Substitutions in an antibody Fv designed against a HEPN domain protein

The target was a Cthe-2314-like HEPN domain-containing protein from Pseudomonadota.

Target sequence: MRKPAPGRPALPIHPDFDALAAVAARGSSERRLAFMNLIGDLNLVWSNNESLFIYVLMLLLRTDEKAAAIVFSTLNTTRARLDLVQRLAKVAVADKRVRGELSEIVDRFSAATRLRNDLSHATFVLDGNGEITHTQHMKVEESRGNLRFGVRRAVDDARLEEIAQTIRDLYVLNRRIWDLMPRLEEAASISGK

Starting heavy chain (HC) and light chain (LC), each numbered sequentially: VH: EVQLVQSGAEVKKPGSSVKVSCKASGYTSTKVIYNWVRQAPGQGLEWMGEIDLRYGLTFYAQKFQGRVTITADKSTSTAYMELSSLRSEDTAVYYCAREDLLSPSVLAFDYWGQGTTVTVSS VL: DIQMTQSPSSLSASVGDRVTITCRISENNYDYLAWYQQKPGKAPKLLIYAADKLEDGVPSRFSGSGSGTDFTLTISSLQPEDFATYYCQHFYKLRYTFGQGTKLEIK

Backbone model:
């Protein structure tokens, strides 16, 4: 039962799995369930939007779905995939209105991706009643010339609203991407040769 | 055909509560959000809050936070709005309205209930 | 938080006139602006969504335009059934806000 000697790294204290199970067995509050449902919806609608960029690449590259999917999946990050879309649009899409709308869609999807990634890479902190109170990242941040470890953010009403807003934005973006594709196909036509 | 049918008119005394119902029929979408909007006599439309029927998620306008409670019963496709601590300025027509996230008109209210008149007087 | 100003607050016009109603908002993230028509004793009816898209079943004499902070509803040739009150609606940071309304009356 002795603490480690000063100046020596120590392992985390072994979890009390019986206490953790007892908290879980009390059931989820309506707020915890609402938060979990928001995360689920966010990931679902985000994935549906990201996959549409395979078709956007297909049109910009004038290739088939399989080749576009290979290009898409070869890039390691959503950021890289969207950067490619922006660059291809500058070459393949002469109509400034169509190119401008695609660029706005990409910018808005990038913003939603940052929120989704923030939540996907977090540990959820629970209180004694089983309520989610914070998200915590195990990353090092530099702020005001200092290093910070384990950045923690509250899960308050404003945060729930931000997530709900982003879900709405993603549903709207889904419609905008679908509505853009015929216009993009026409504007991206190099076949006029 | 989508229809939203609301409960009947109510007369209430100041300090009491009112609970208005909104029953949907003709529903096939799973991404529907009910919104509550009120309109005082001779005045404009005022958004009160929303509920996602599927998960019971609610968000309220700041003005009504603490006085409004929006609930839903998935088994009957019915949403409820309860306004407490009623005052004479709460006299209004209360509407439920539908937002369908899978509809082309997302972020707009495509179907409205007929309205429920609530009169607050002593 | 969002300030919405609808202009004019009332308007008199004749059948066949071209009518323009404006909505100005203080902040905008997206062009999530809708227009509604309301007749006395009736629920509002959706006319325009996403600033410029016509709802199914709405006559083509109605059109919407604008972006950013300034939006416009236009009725190209007024009909007798168009005399009503018109509202703009904006969605911002998970809040719906309505304009104060424009009453369109027969001259």
């Amino acid at each position: 039962m002795r603490k480690p000697a000063p100046g020596r790294p120590a392992l985390p204290i072994h979890p009390d799995f019986d206490a953790l199970a007892a908290v879980a067995a009390r059931g989820s509050s309506e707020r915890r369930l609402a938060f979990m449902n928001l995360i689920g919806d966010l990931n679902l609608v985000w994935s549906n939007n990201e996959s549409l960029f395979i078709y956007v690449l297909m049109l910009l590259l004038r290739t088939d779905e399989k080749a576009a999917a290979i290009v898409f999946s070869t890039l390691n990050t959503t950021r890289a995939r969207l950067d490619l879309v922006q660059r291809l649009a500058k070459v393949a899409v002469a109509d400034k209105r169509v190119r401008g709308e695609l660029s706005e869609i990409v910018d808005r999807f990038s913003a939603a991706t940052r929120l989704r990634n923030d939540l996907s890479h977090a540990t959820f902190v629970l209180d004694g009643n089983g309520e989610i109170t914070h998200t915590q990242h195990m990353k090092v941040e530099e702020s005001r010339g200092n290093l910070r470890f384990g950045v923690r953010r509250a899960v308050d009403d404003a945060r729930l609203e931000e997530i709900a807003q982003t879900i709405r934005d993603l549903y709207v973006l889904n419609r905008r991407i679908w509505d853009l594709m015929p216009r993009l196909e026409e504007a991206a036509s190099i076949s006029g040769k | 055909e989508v229809q939203l049918v609301q409960s009947g008119a109510e007369v209430k005394k100041p300090g009491s509560s009112v609970k208005v119902s909104c029953k949907a029929s003709g529903y096939t979408s799973t991404k529907v959000i009910y919104n509550w909007v009120r309109q005082a006599p001779g005045q404009g439309l005022e958004w009160m809050g929303e509920i996602d029927l599927r998960y019971g998620l609610t968000f309220y306008a700041q003005k009504f936070q603490g006085r409004v409670t929006i609930t839903a019963d998935k088994s009957t496709s019915t949403a409820y709005m309860e306004l407490s601590s009623l005052r004479s300025e709460d006299t209004a027509v209360y509407y439920c309205a539908r937002e369908d996230l899978l509809s082309p008109s997302v972020l707009a209210f495509d179907y409205w209930g007929q309205g429920t008149t609530v009169t607050v007087s002593s | 938080d969002i300030q919405m100003t609808q202009s004019p607050s009332s308007l008199s016009a004749s059948v066949g006139d071209r009518v323009t109603i404006t909505c100005r908002i203080s902040e905008n993230n997206y062009d999530y602006l809708a227009w509604y028509q309301q007749k006395p004793g009736k629920a509002p009816k959706l006319l325009i969504y996403a600033a410029d898209k016509l709802e199914d079943g709405v006559p083509s004499r109605f059109s919407g335009s604008g972006s950013g902070t300034d939006f416009t509803l236009t009725i190209s040739s007024l009909q007798p059934e168009d005399f009503a009150t018109y509202y703009c609606q904006h969605f911002y940071k998970l809040r719906y806000t309505f304009g104060q309304g424009t009453k369109l009356e027969i001259k």

All structures and binding effects described here came from computation rather than experiment.

The first trial, LC Y30L in CDR-L1, was predicted to leave binding about the same. Tyr30 had packed against target Arg108 and Asp169 and hydrogen-bonded to Asp169. Leucine lost that bond but kept the packing and reached target Leu173, while LC Asn29 picked up hydrogen bonds to Arg108 and Asp169. The hydroxyl therefore seemed dispensable. The starting sequence remained the best design so far.

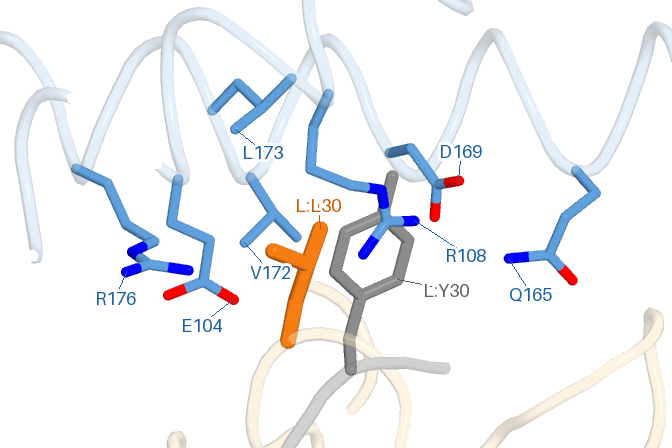
LC Y30L near target Arg108, Asp169 and Leu173, with the old side chain gray, the new one orange and target residues blue. Throughout, dashed lines are the polar contacts of just the one model drawn; only those that persist from model to model count as bonds in the text.

LC L94R, in CDR-L3, was predicted to diminish binding sharply. Leu94 had lain against target Glu161, Ala164 and Arg168, with its backbone hydrogen-bonded to Gln165. Arginine formed a salt bridge with Glu161 and bonded to the backbone of target Ala158, but it left Ala164 and Arg168, and the backbone bonds from LC positions 93 and 94 to Gln165 both disappeared. A new charge pair apparently could not repay the loss of a well-seated loop, and leucine stayed.

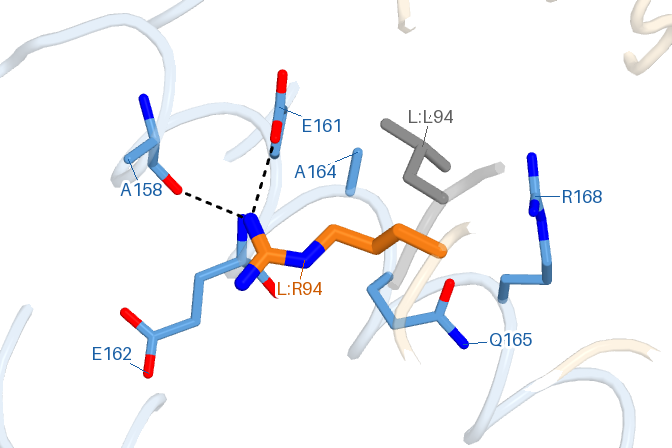
LC L94R among target Ala158, Glu161, Ala164, Gln165 and Arg168.

HC V106P, in CDR-H3, was predicted to boost binding. Valine and proline both rested on target Val172, so the contacts did not explain the gain. Proline restricts the backbone and may have steadied the loop in its bound shape. This variant became the best design so far.

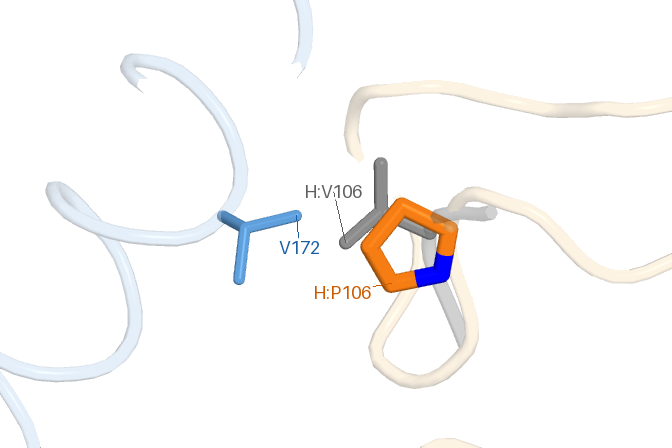
HC V106P beside target Val172.

With LC Y32N, in CDR-L1, predicted binding was diminished. Tyr32 had hydrogen-bonded to target Asp169 and packed against both Asp169 and Val172. Asparagine can also donate hydrogen bonds, but it was probably too short to do so here and only grazed Val172. It was not kept.

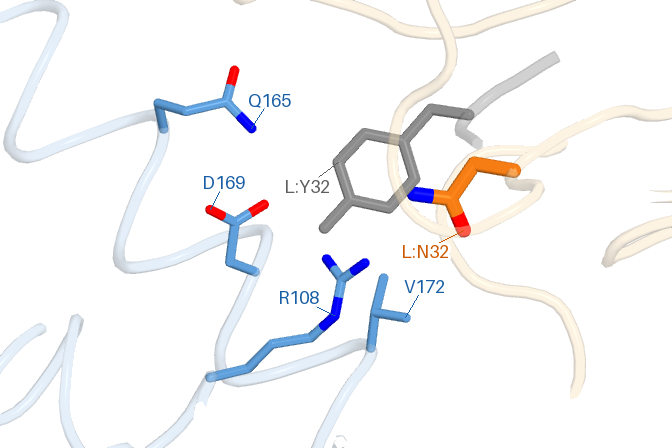
LC Y32N with target Asp169 and Val172.

LC Y32L, at the same position, was predicted to diminish binding greatly. Leucine preserved the packing on target Val172 but lost both interactions with Asp169, and the salt bridge between HC Glu99 and target Arg168 also broke. Hydrophobic contact alone seemed a poor replacement for tyrosine, which was retained.

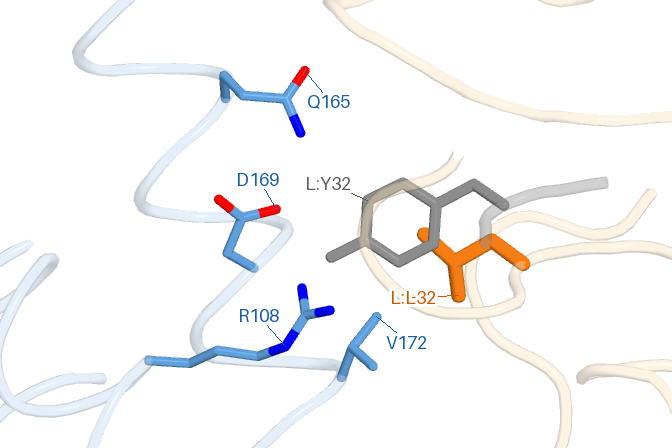
LC Y32L with target Asp169 and Val172.

The substitution LC Y30G was predicted to diminish binding. In the best design so far, Tyr30 lay against target Arg108 and Asp169, whereas glycine hardly reached Arg108. Since leucine had been tolerated, this position probably needed a side chain large enough to cover that surface. Glycine was discarded.

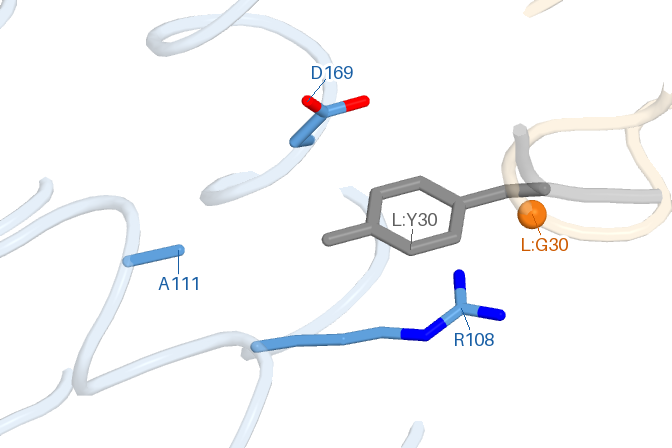
LC Y30G near target Arg108 and Asp169.

For LC Y32V, the prediction was greatly diminished binding. Valine still touched target Val172 but gave up the tyrosine's contacts with Asp169, and a new salt bridge from LC Lys53 to target Asp179 did not compensate. Every replacement for Tyr32 had lost Asp169, suggesting that the ring's reach and its hydroxyl mattered, although the contacts left unclear why asparagine cost less. Tyr32 stayed.

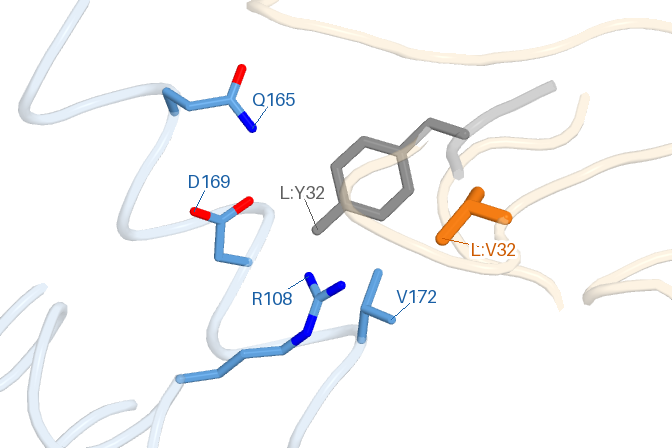
LC Y32V with target Asp169 and Val172.

HC K31H, in CDR-H1, was predicted to boost binding. Lys31 had formed a salt bridge with target Asp41 in the starting model, but in the best design so far it packed on and hydrogen-bonded to target Tyr171. Histidine did the same, so the contacts offered no clear reason for the gain. Its rigid ring may have fitted the tyrosine better than a flexible lysine. His31 was carried forward with Pro106.

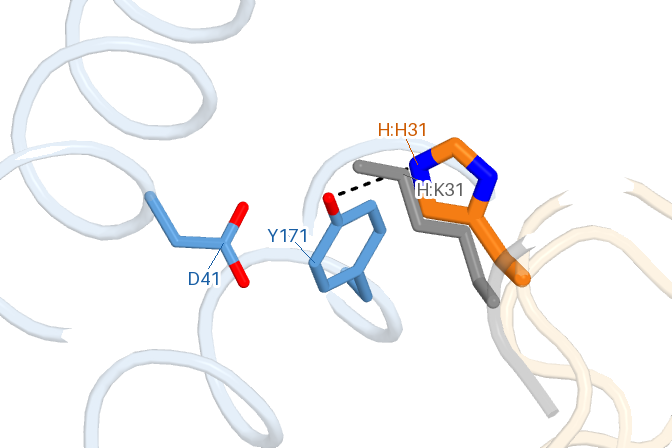
HC K31H near target Asp41 and Tyr171.

LC Y92K, in CDR-L3, made little difference to predicted binding. Both side chains only brushed target Gln165, which probably explained why so large a chemical change was tolerated. It was not adopted.

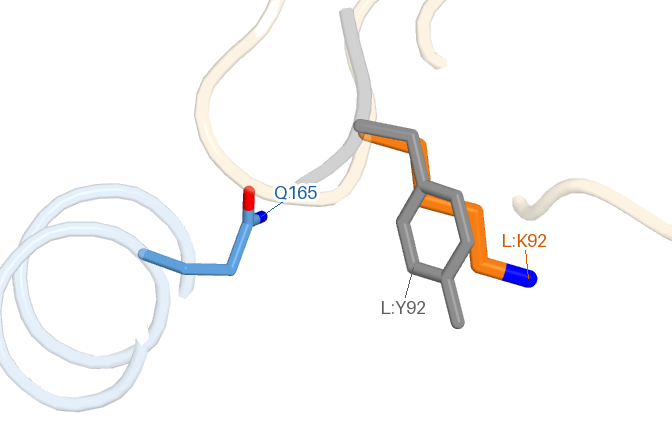
LC Y92K beside target Gln165.

HC I33T, in CDR-H1, was predicted to diminish binding. Isoleucine and threonine each made only marginal contact with target Arg168, but their surroundings differed. Arg168 lost its salt bridge with HC Glu99 and gained one with HC Asp52, while HC Arg54 lost its hydrogen bond to target Tyr171. Isoleucine's nonpolar bulk may have held these neighbors in place, and it was retained.

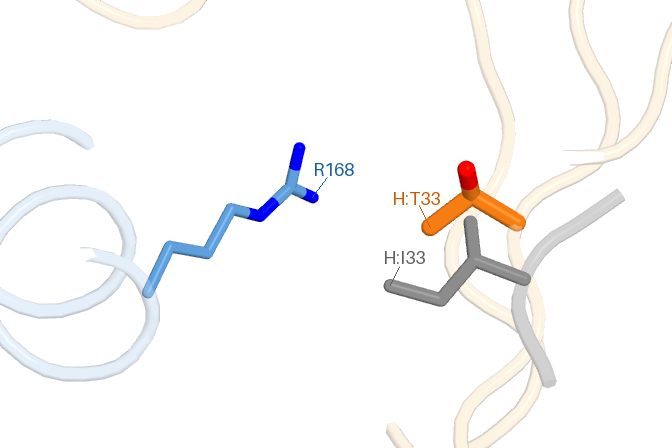
HC I33T beside target Arg168.

LC D31E, in CDR-L1, was predicted to leave binding essentially unchanged. Aspartate had scarcely reached target Arg108. The longer glutamate formed a salt bridge with it but also approached the negatively charged target Glu104, so attraction and repulsion may have canceled. Asp31 stayed.

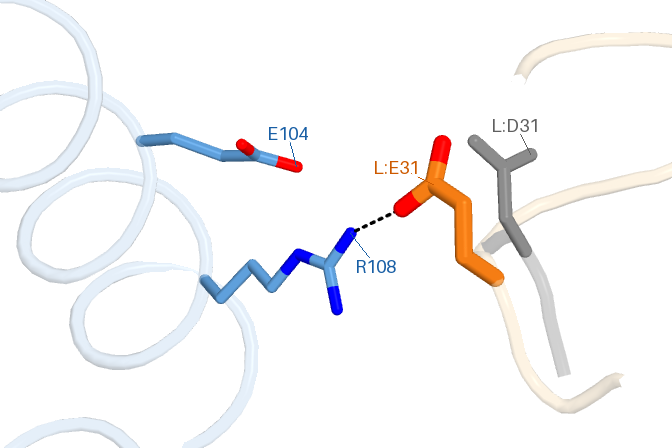
LC D31E with target Glu104 and Arg108.

HC I33G was predicted to diminish binding. Glycine made no lasting contact with the target, and Arg168 again paired with HC Asp52. HC Arg54 lost its salt bridge to target Asp41 and lay close to the like charge of Arg168, while HC His31 stopped packing on target Tyr171. As with threonine, the changes suggested a supporting role for Ile33, which was kept.

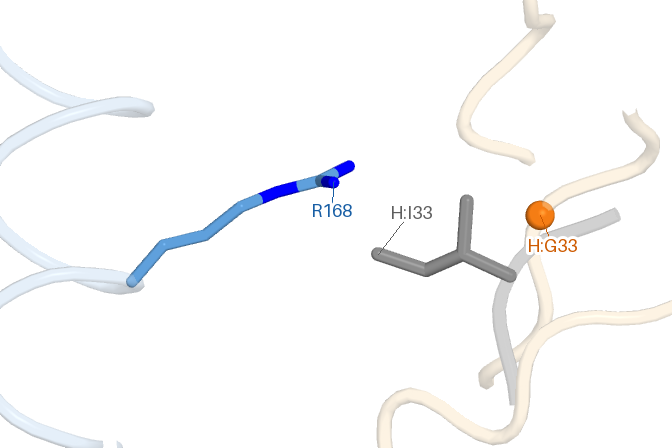
HC I33G beside target Arg168.

Under LC L94I, predicted binding held roughly steady. Isoleucine reproduced leucine's packing on target Glu161, Ala164 and Arg168 and its backbone bond to Gln165. Set beside the arginine trial, this suggested that the site suited a medium-sized nonpolar residue. The best design so far was unchanged.

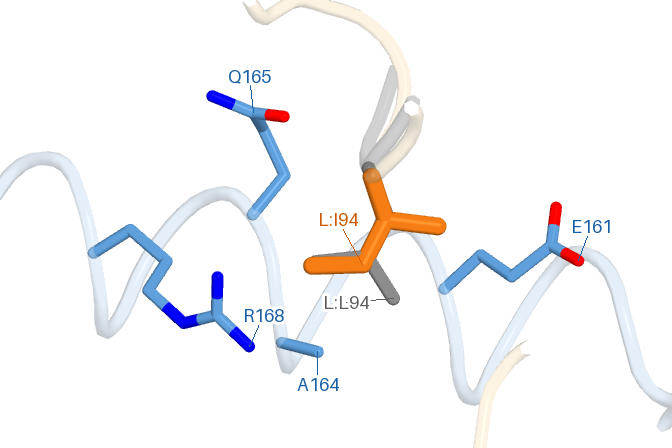
LC L94I among target Glu161, Ala164, Gln165 and Arg168.

LC Y96F, in CDR-L3, had no clear effect on predicted binding. Either ring sat at the edge of contact with target Arg168, so the hydroxyl seemed to contribute little. The substitution was not carried forward.

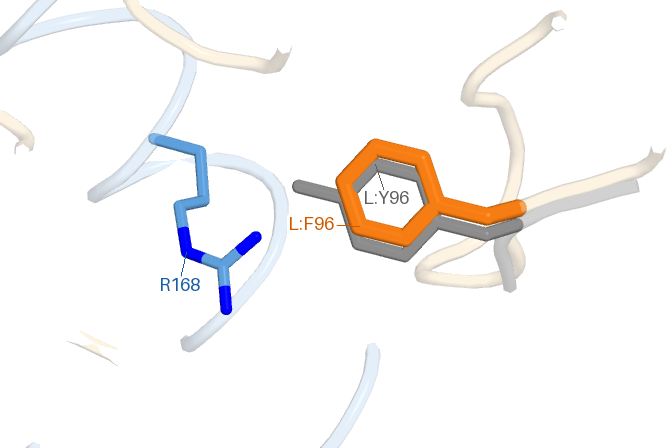
LC Y96F beside target Arg168.

HC L102M, in CDR-H3, was predicted to leave binding much as it was. Methionine lay against target Tyr171 just as leucine had, and either nonpolar chain apparently served to cover the ring. Leu102 remained.

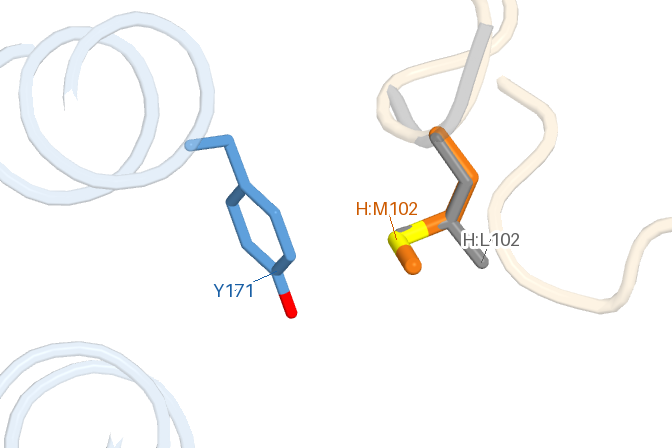
HC L102M beside target Tyr171.

HC L107F, also in CDR-H3, was predicted to diminish binding severely. Like leucine, phenylalanine packed on target Arg168 and Val172. However, HC Pro106 lost contact with Val172, LC Phe91 with target Gln165, and HC Arg54 no longer bonded to target Tyr171. Despite some new contacts elsewhere, the larger ring probably crowded the center of the interface and displaced its neighbors. It was dropped.

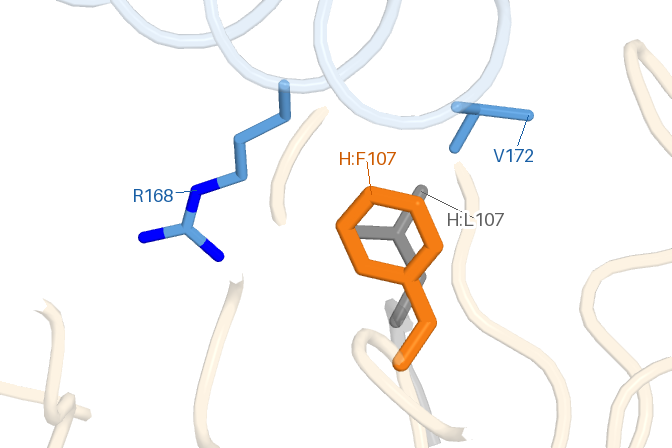
HC L107F with target Arg168 and Val172.

HC R54S, in CDR-H2, was predicted to diminish binding. Arg54 had both formed a salt bridge with target Asp41 and hydrogen-bonded to target Tyr171. The short, uncharged serine barely approached Asp41, and extra packing by HC Tyr55 on target Leu38 and Ile167 apparently fell short of replacing those bonds. Arginine was retained.

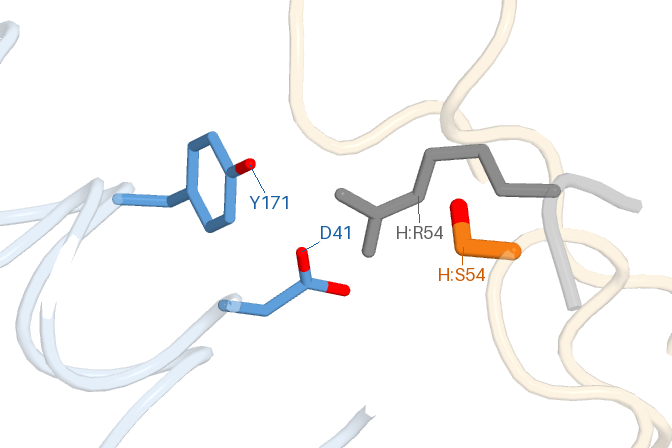
HC R54S with target Asp41 and Tyr171.

The best design overall carried HC V106P and HC K31H. It had a confidently modelled interface and was predicted to bind far better than the starting design.

Final sequences: VH: EVQLVQSGAEVKKPGSSVKVSCKASGYTSTHVIYNWVRQAPGQGLEWMGEIDLRYGLTFYAQKFQGRVTITADKSTSTAYMELSSLRSEDTAVYYCAREDLLSPSPLAFDYWGQGTTVTVSS VL: DIQMTQSPSSLSASVGDRVTITCRISENNYDYLAWYQQKPGKAPKLLIYAADKLEDGVPSRFSGSGSGTDFTLTISSLQPEDFATYYCQHFYKLRYTFGQGTKLEIK

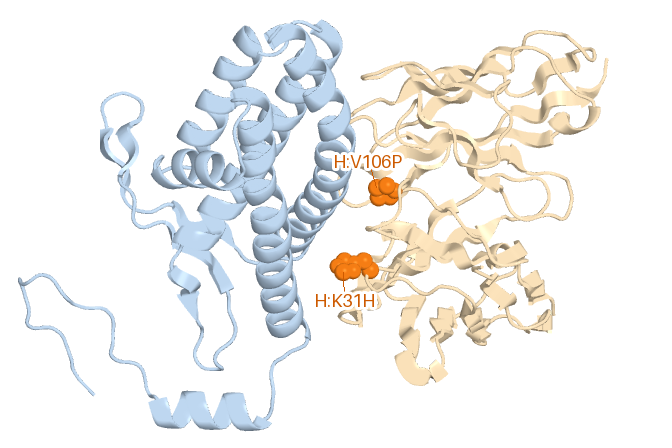
The final complex, with the target pale blue, the binder pale orange and the side chains that differ from the start as orange spheres.

The predictions favored a binder that surrounded Arg168 on the target's helical surface, with HC Glu50 and Glu99 meeting its charge and HC Leu101, HC Leu107, LC Phe91 and LC Leu94 packing against it. On one side, they favored tyrosine at LC 32 to reach target Asp169, a sizable side chain such as tyrosine or leucine at LC 30, and proline at HC 106 against target Val172. On the other, they favored arginine at HC 54 to link target Asp41 and Tyr171, histidine at HC 31, and leucine or methionine at HC 102. Leucine or isoleucine at LC 94 preserved the backbone bonds to target Gln165.

The changes to avoid, according to the predictions, were shortening LC Tyr32, HC Ile33 or HC Arg54, stripping the side chain from LC 30, and placing phenylalanine at HC 107 or arginine at LC 94. The substitutions tried at the peripheral LC positions 31, 92 and 96 made little predicted difference, and a new salt bridge was no guarantee of better predicted binding.